Substitutions in a minibinder against a Ruminococcus conserved domain protein

The starting design was a helical minibinder of 65 residues, modeled with its first and third helices against a conserved domain protein from Ruminococcus. All structures and effects on binding described here were computed, and none was checked by experiment.

Target sequence: MKKRKFTLKTEFGAEKVKFAISEYLESFIPGGGLYLGLMSWDEDLGCWTSYCDVSTNLPETSFLHVPPENAIYIRDDKYWYPALKEILTDEKLAFPTNRKLSSGYCTYDEWILSDKLKEIAEEIE

Starting binder sequence: SKEEKIEELIQKFINFAIDQIIEEFKLDPEAKGITPEQIEKVKSSGFFMKQKKGFLKLLEELINQ

In silico complex, binder last:
Amino acid sequence: MKKRKFTLKTEFGAEKVKFAISEYLESFIPGGGLYLGLMSWDEDLGCWTSYCDVSTNLPETSFLHVPPENAIYIRDDKYWYPALKEILTDEKLAFPTNRKLSSGYCTYDEWILSDKLKEIAEEIE
Amino acid sequence: SKEEKIEELIQKFINFAIDQIIEEFKLDPEAKGITPEQIEKVKSSGFFMKQKKGFLKLLEELINQ
Repeated sequence: MKKRKFTLKTEFGAEKVKFAISEYLESFIPGGGLYLGLMSWDEDLGCWTSYCDVSTNLPETSFLHVPPENAIYIRDDKYWYPALKEILTDEKLAFPTNRKLSSGYCTYDEWILSDKLKEIAEEIE
Repeated sequence: SKEEKIEELIQKFINFAIDQIIEEFKLDPEAKGITPEQIEKVKSSGFFMKQKKGFLKLLEELINQ
């Protein structure tokens, strides 16, 4: 059975996480065809709960950029993103394209999701 | 010293919380300032709640050394 749970090392502790994914019909909007998120284990509730949204839709850039297949856009967050990057890279769950998109006051890195990630992630509506 | 470590931990969490609110504001190019709605959105997120819980645990451990 493939590994589905990961340790996300954060500034104030380590979190047990797993991926959540949702796929939509094909979209010309960067990030509009795929959602990727993290769930964390809530010891008080004894269940997985929503932790953060990893991917972001960037509709305002769709005129200038056609997203590759399986692309998502991840905000360059200084708190959870460096640790997530290590997981994605070390576990070969996604691959960076080195393309960056800007929207509002933020910069987003383009990542291509692997078939492995799609297999281990929990499908959500 | 113990007091210095506690102050450093508290400042670190304050900086984290401020950064999360600023990032929420940055997501809206039409925003004209930080609103109570943005603050509550940050505070209710799973990520923030888990970081706060972790911070409080670390703080308790330092106080009880």

Binder L9, K12, F13, F16, Q51, F55 and L58 surrounded the target's loop residue F12. Along helix 1, binder K12, D19 and E23 formed salt bridges with target E11, K78 and R75, respectively, and binder K26 hydrogen-bonded through its backbone to target Y105. In helix 3, binder F47 lay against target Y51, Y79 and W80, while binder K50 and K53 paired with target E15 and D44. Each variant was compared with the reference, the best design up to that point, which was initially the starting design.

With K12R and F13L engineered into the binder, the target was predicted to find it a far looser partner. Both original helix 1 residues had rested against target F12, but the variant could not be placed reliably. The smaller leucine may have left a gap beside that ring, although the two substitutions were not separated.

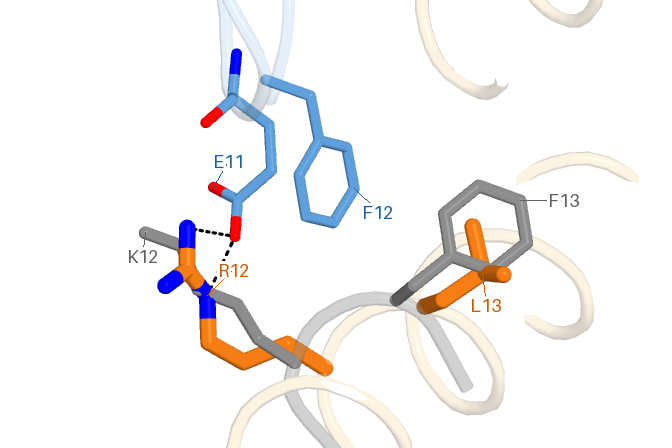
K12R and F13L near target E11 and F12, with old side chains in gray, new ones in orange and target residues in blue. Here and below, any dashes link polar atoms that lie close in one sampled model; only those that persist from model to model count as bonds in the text.

Once K12Q, D19G and K26V were introduced, the design became a weaker binder in the model. Glutamine replaced the salt bridge to target E11 with a hydrogen bond. Glycine gave up the salt bridge to target K78 and the hydrogen bond to Y79, and valine only grazed target Y105 and C106. These losses along helix 1 probably added up.

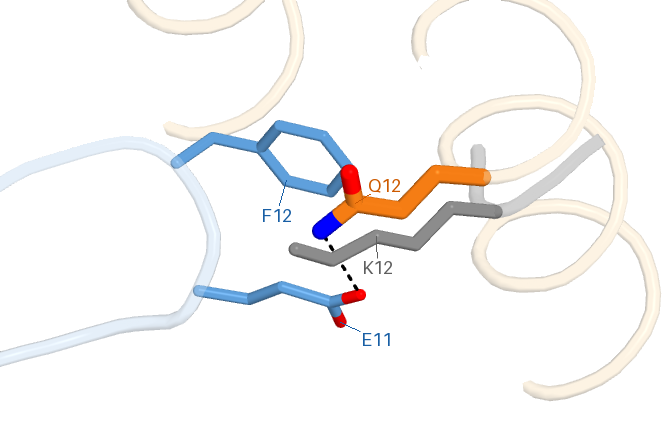
K12Q beside target E11 and F12.

Once P29L and Q51K were made, the binder was expected to grip the target far more loosely than the reference did. The loop proline had touched target G104, and the helix 3 glutamine had hydrogen-bonded to target T10 and lain against F12. No dependable binding mode emerged to show which change mattered.

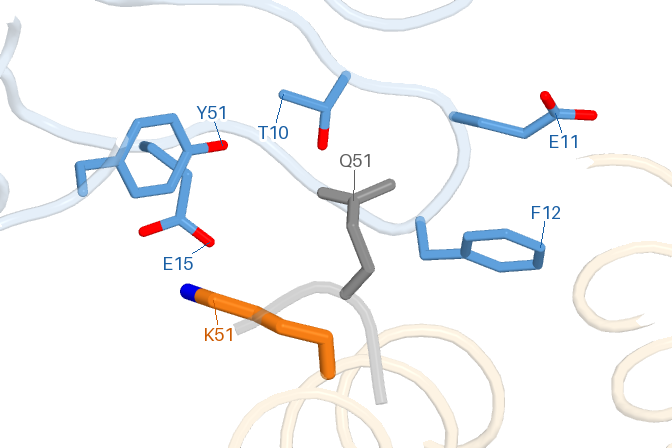
Q51K near target T10, F12 and Y51, with the variant laid onto the reference pose.

Relative to the reference, E23Q, L27Y and D28Y made the design a much poorer predicted binder. The salt bridge from binder E23 and the nonpolar contact from binder L27, both to target R75, disappeared, and none of the new residues held a lasting contact. Binder K12 also left target E11. Adjacent tyrosines may have been too bulky at this end of helix 1.

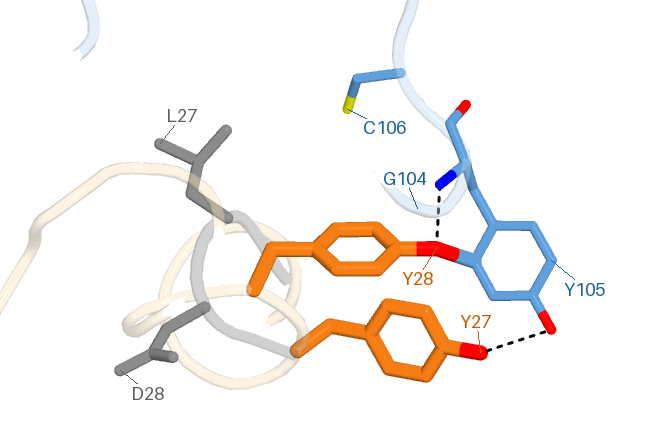
L27Y and D28Y near target G104, Y105 and C106, with the old binder laid onto the new pose.

Carrying L9E, P29K and F55V, the binder was predicted to attach far less firmly. Binder L9 and F55 had flanked target F12, and binder P29 had met target G104. The variant's position was uncertain, but a new charge and a smaller side chain plausibly spoiled the nonpolar enclosure of target F12.

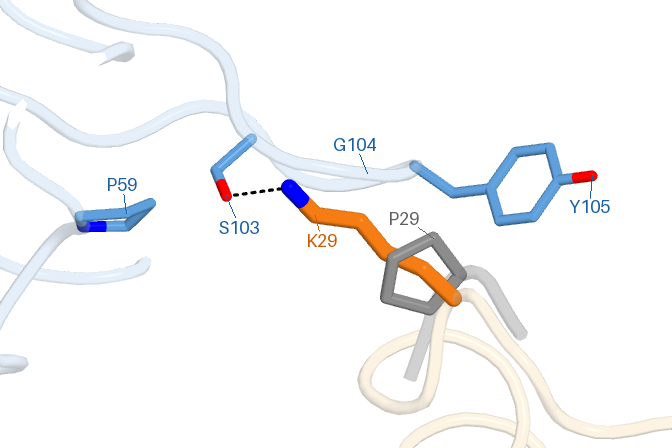
P29K near target S103, G104 and Y105.

The K12L, N15V, K26Y variant showed much poorer computed binding. It removed the lysine that paired with target E11, an asparagine that brushed target Y79 and the lysine lying along target Y105. The resulting complex was too uncertain to explain the loss through contacts.

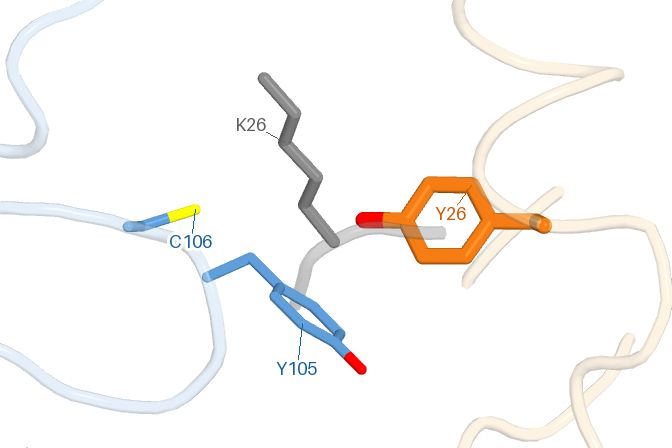
K26Y near target Y105 and C106, with the variant laid onto the reference pose.

When K12Y and G46L were built in, the modeled target found the binder a much looser partner. Tyrosine reached target E11, F12 and Y79 but could not form a salt bridge. Leucine made no lasting contact in helix 3, where glycine had skimmed target S50 and Y51. Binder L9 left target F12 and binder K26 left Y105, suggesting that the added bulk shifted the binder.

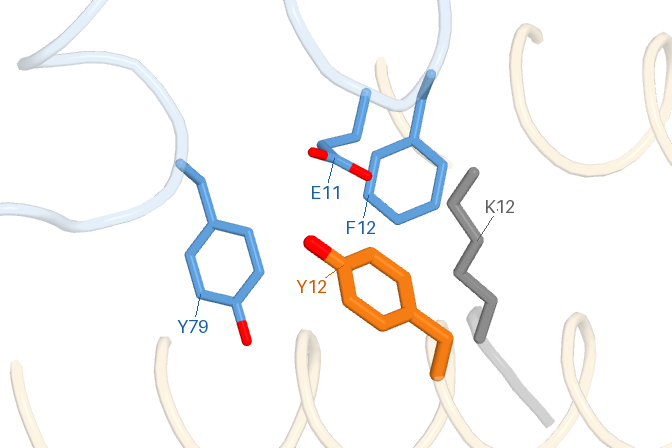
K12Y beside target E11, F12 and Y79.

Once F13L and F55Y were introduced, the design was predicted to become a far weaker binder. The tyrosine hydrogen-bonded to target E11 and stayed against F12, but the leucine did not keep the contact that binder F13 had made with that ring. Binder L9 and K12 lost it too. This echoed the earlier F13L variant and suggested that position 13 needed the larger side chain.

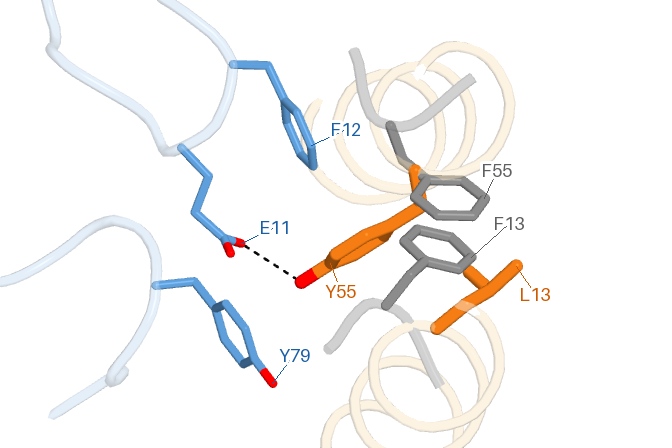
F55Y and F13L near target E11, F12 and Y79.

With L27M and S45T made, the binder was expected to grip the target more tightly than the reference did. Methionine kept the leucine's contact with target R75 and also reached C106, perhaps because its unbranched chain was longer and more flexible. The loop threonine lightly touched target Y51, where serine had made no lasting contact, and binder Q20 gained a hydrogen bond to target D77. Both substitutions were carried forward in the new reference.

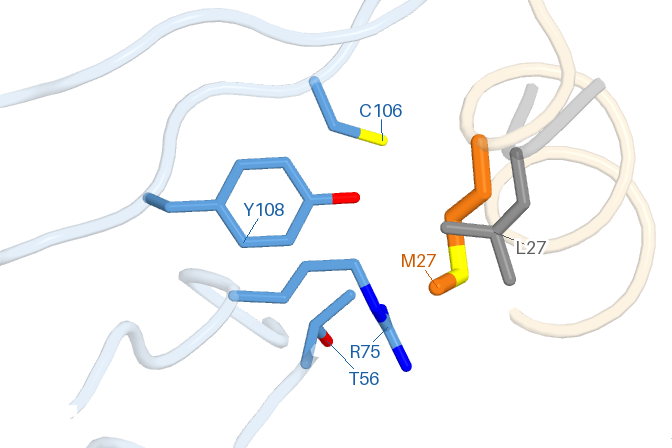
L27M among target T56, R75, C106 and Y108.

Relative to this reference, Q20K, E23D and L58Y gave a far poorer binder in the calculations. Lysine turned the hydrogen bond to target D77 into a salt bridge but sat near the positive R75. Aspartate traded the salt bridge to target R75 for a hydrogen bond involving the backbone, and approached the negative D77. Tyrosine retained the contact with target F12. Because target R75 and D77 lie close together, a charge attracted by one was probably repelled by the other.

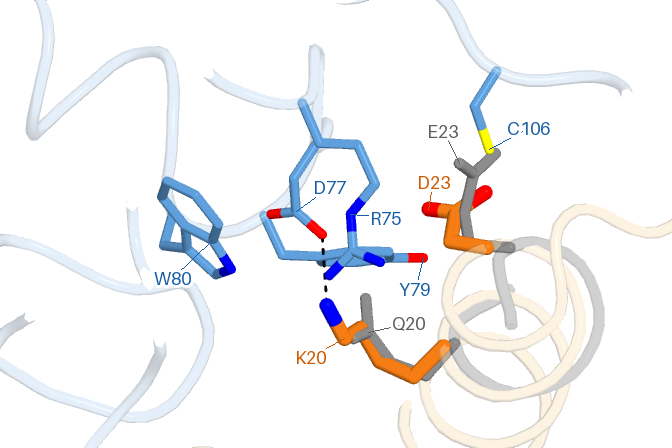
Q20K and E23D near target R75, D77 and Y79.

Carrying L9V, E23P and F47N, the binder attached much less firmly in the model. Valine scarcely reached target F12. Proline touched target R75 without a salt bridge and probably distorted helix 1, as binder K12, F16 and M27 all lost contacts. Asparagine kept the backbone hydrogen bond to target Y51 and bonded further to that residue, but lost Y79 and W80.

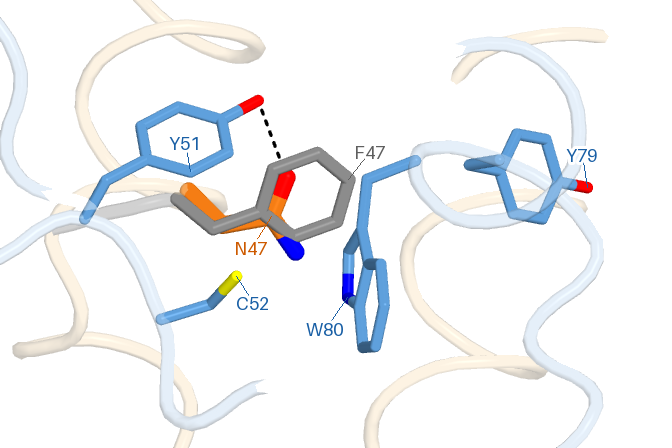
F47N near target Y51, Y79 and W80.

The E23L, Q51N, L58Q variant showed better predicted binding. Leucine gave up the salt bridge and lay against both target R75 and D77, a pair that may suit an uncharged neighbor. Asparagine stayed against target F12 but no longer reached T10. Glutamine hydrogen-bonded to the backbone of target F12, which the former leucine side chain could not do. Binder K12 and K26 also gained hydrogen bonds to the backbones of target E11 and C106, respectively. All three substitutions entered the reference, with their individual shares unresolved.

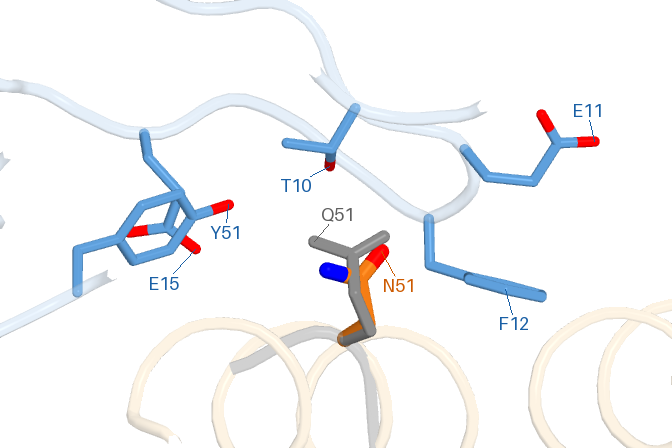
Q51N near target T10, F12 and Y51.

With K12R, F16L and F47D engineered in, the target was predicted to find the binder a tighter partner. Arginine preserved the salt bridge and backbone hydrogen bond to target E11, and leucine touched E11 as well as F12 and Y79. Aspartate kept target Y51 and W80 but lost Y79 and came near the like-charged D77. Binder K50 switched its salt bridge from target E15 to D42. These mixed changes did not clearly explain the gain. The variant became the reference, and its tolerance of arginine pointed to F13L as the likelier liability in the first variant.

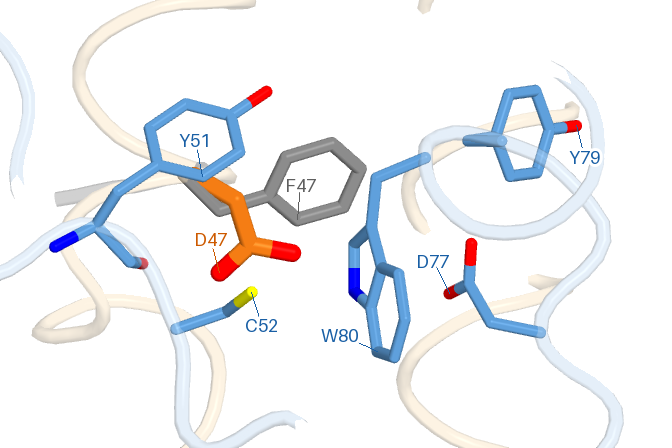
F47D near target Y51, D77, Y79 and W80.

Once R12K and D28N were introduced, the design became a far weaker binder by prediction. Lysine still touched target E11 and F12 but lost the salt bridge and backbone hydrogen bond to E11. Binder Q20 and L23 also left target D77. Neither loop residue at position 28 held the target, so the arginine seemed the more likely loss.

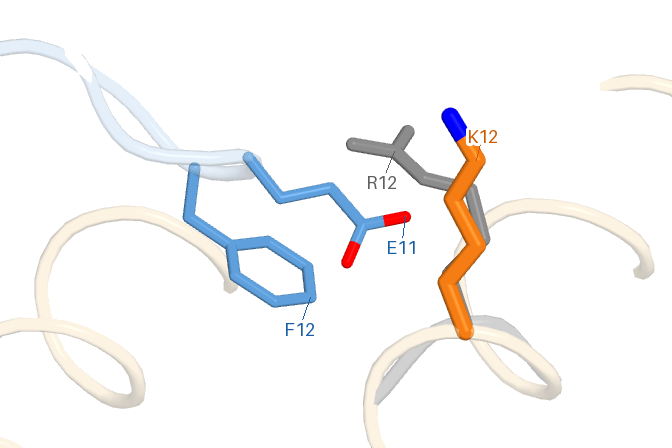
R12K beside target E11 and F12.

Once R12K, L16F and N51Q were made, the modeled binder gripped the target much more loosely than the reference did. All three restored starting residues. Lysine kept the salt bridge to target E11 but not the backbone hydrogen bond, phenylalanine lost the leucine's contact with E11, and glutamine remained against target F12. Farther along helix 1, binder K26 and M27 lost contacts with target Y105 and R75, suggesting a shift of the helix.

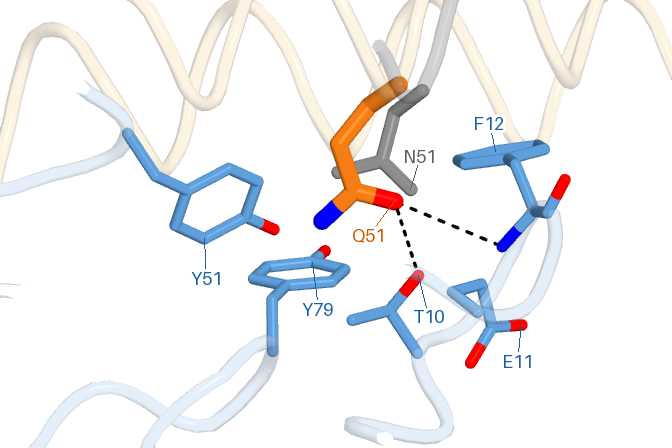
N51Q near target T10, F12 and Y51.

Relative to the reference, D47M and Q58L made the design a far poorer predicted binder. The aspartate had sat against target Y51 and W80, and the glutamine had bonded to the backbone of target F12. The variant had no trustworthy placement, but extra hydrophobicity in helix 3 apparently did not compensate for these polar residues.

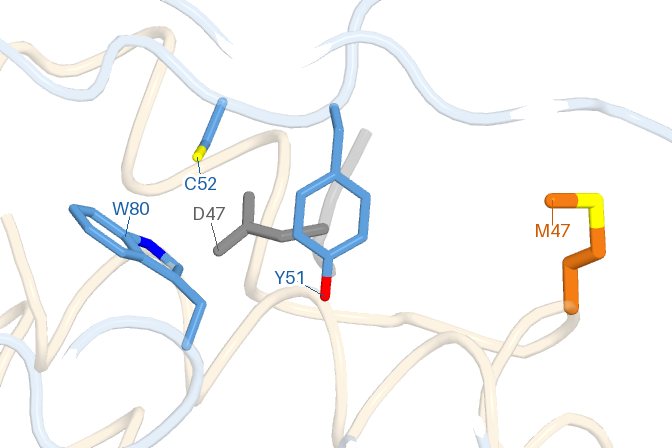
D47M near target Y51, C52 and W80, with the variant laid onto the reference pose.

Carrying L23P, K50T and N51D, the binder was expected to attach far less firmly, and its position could not be established. Proline probably disrupted helix 1 where leucine had covered target R75 and D77. Threonine could not replace the lysine's salt bridge to target D42, and aspartate introduced a charge where asparagine had met target F12.

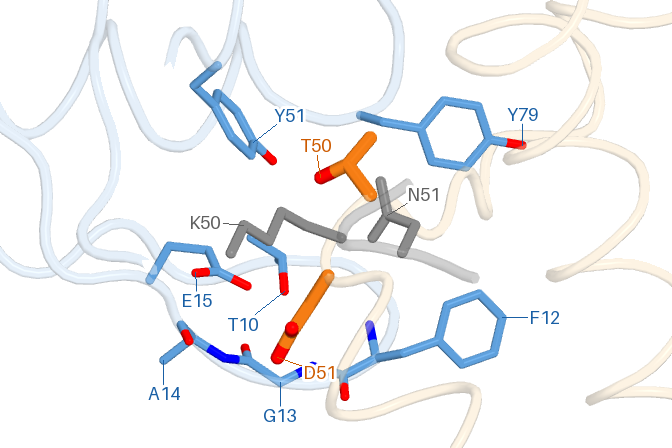
K50T and N51D near target F12, E15 and Y51, with the variant laid onto the reference pose.

The F13S, F25Q variant showed much poorer computed binding and no well-defined complex. Binder F13 had lain against target F12, whereas binder F25 had only brushed target Y105. Replacing both rings with polar groups may have weakened the binder's own core as well as the enclosure of target F12.

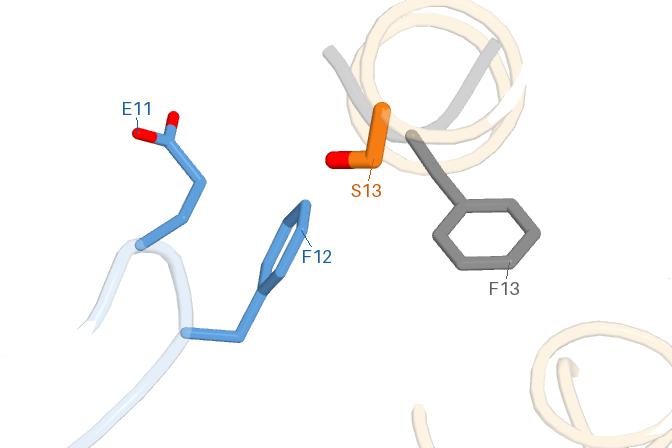
F13S near target E11 and F12, with the variant laid onto the reference pose.

With M27R and D47Y built in, the target was predicted to find the binder a far looser partner. Methionine had nestled against target R75, C106 and Y108. Arginine instead hydrogen-bonded to target T56 and brought a positive charge near R75, while binder K26 lost target C106. Tyrosine kept the aspartate's contacts with target Y51 and W80, so repulsion at position 27 was the more evident explanation.

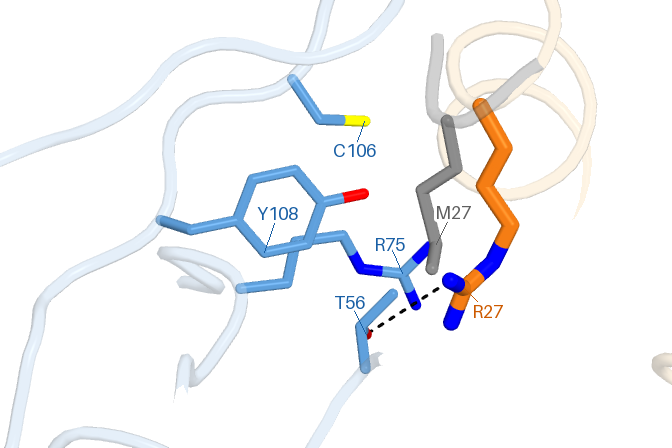
M27R among target T56, R75, C106 and Y108.

The best design overall was the reference carrying K12R, F16L, E23L, L27M, S45T, F47D, Q51N and L58Q. It was predicted to bind far better than the starting design, with a confidently modeled interface.

Final binder sequence: SKEEKIEELIQRFINLAIDQIILEFKMDPEAKGITPEQIEKVKSTGDFMKNKKGFLKQLEELINQ

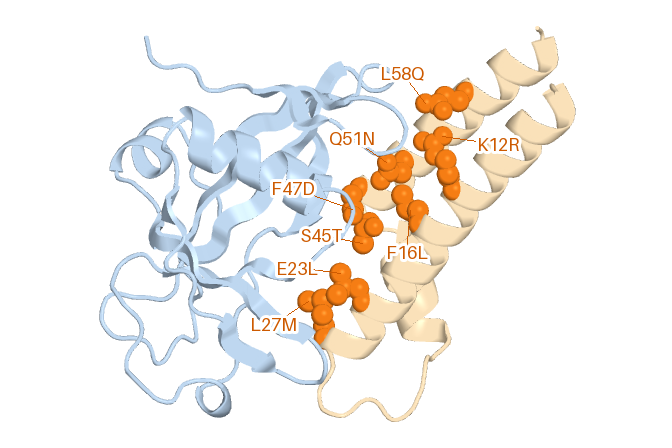
The final complex, with the target in pale blue, the binder in pale orange and side chains that differ from the start as orange spheres.

Because substitutions were always combined, preferences at single positions remained inferences. The predictions favored enclosing target F12 with nonpolar binder L9, F13, L16 and F55, edged by N51 and by Q58, which reached the target backbone. They favored arginine at binder position 12 for target E11, aspartate at 19 for target K78 and Y79, and uncharged Q20, L23 and M27 around target R75, D77 and C106. The favored design also kept backbone hydrogen bonds from binder K26 to target Y105 and C106 and from binder D47 to target Y51, with lysines at 50 and 53 facing target D42 and D44. The predictions argued against smaller side chains at binder positions 9 and 13, proline within helix 1, bulk at 46, and new charges at 20 or 27 beside target R75.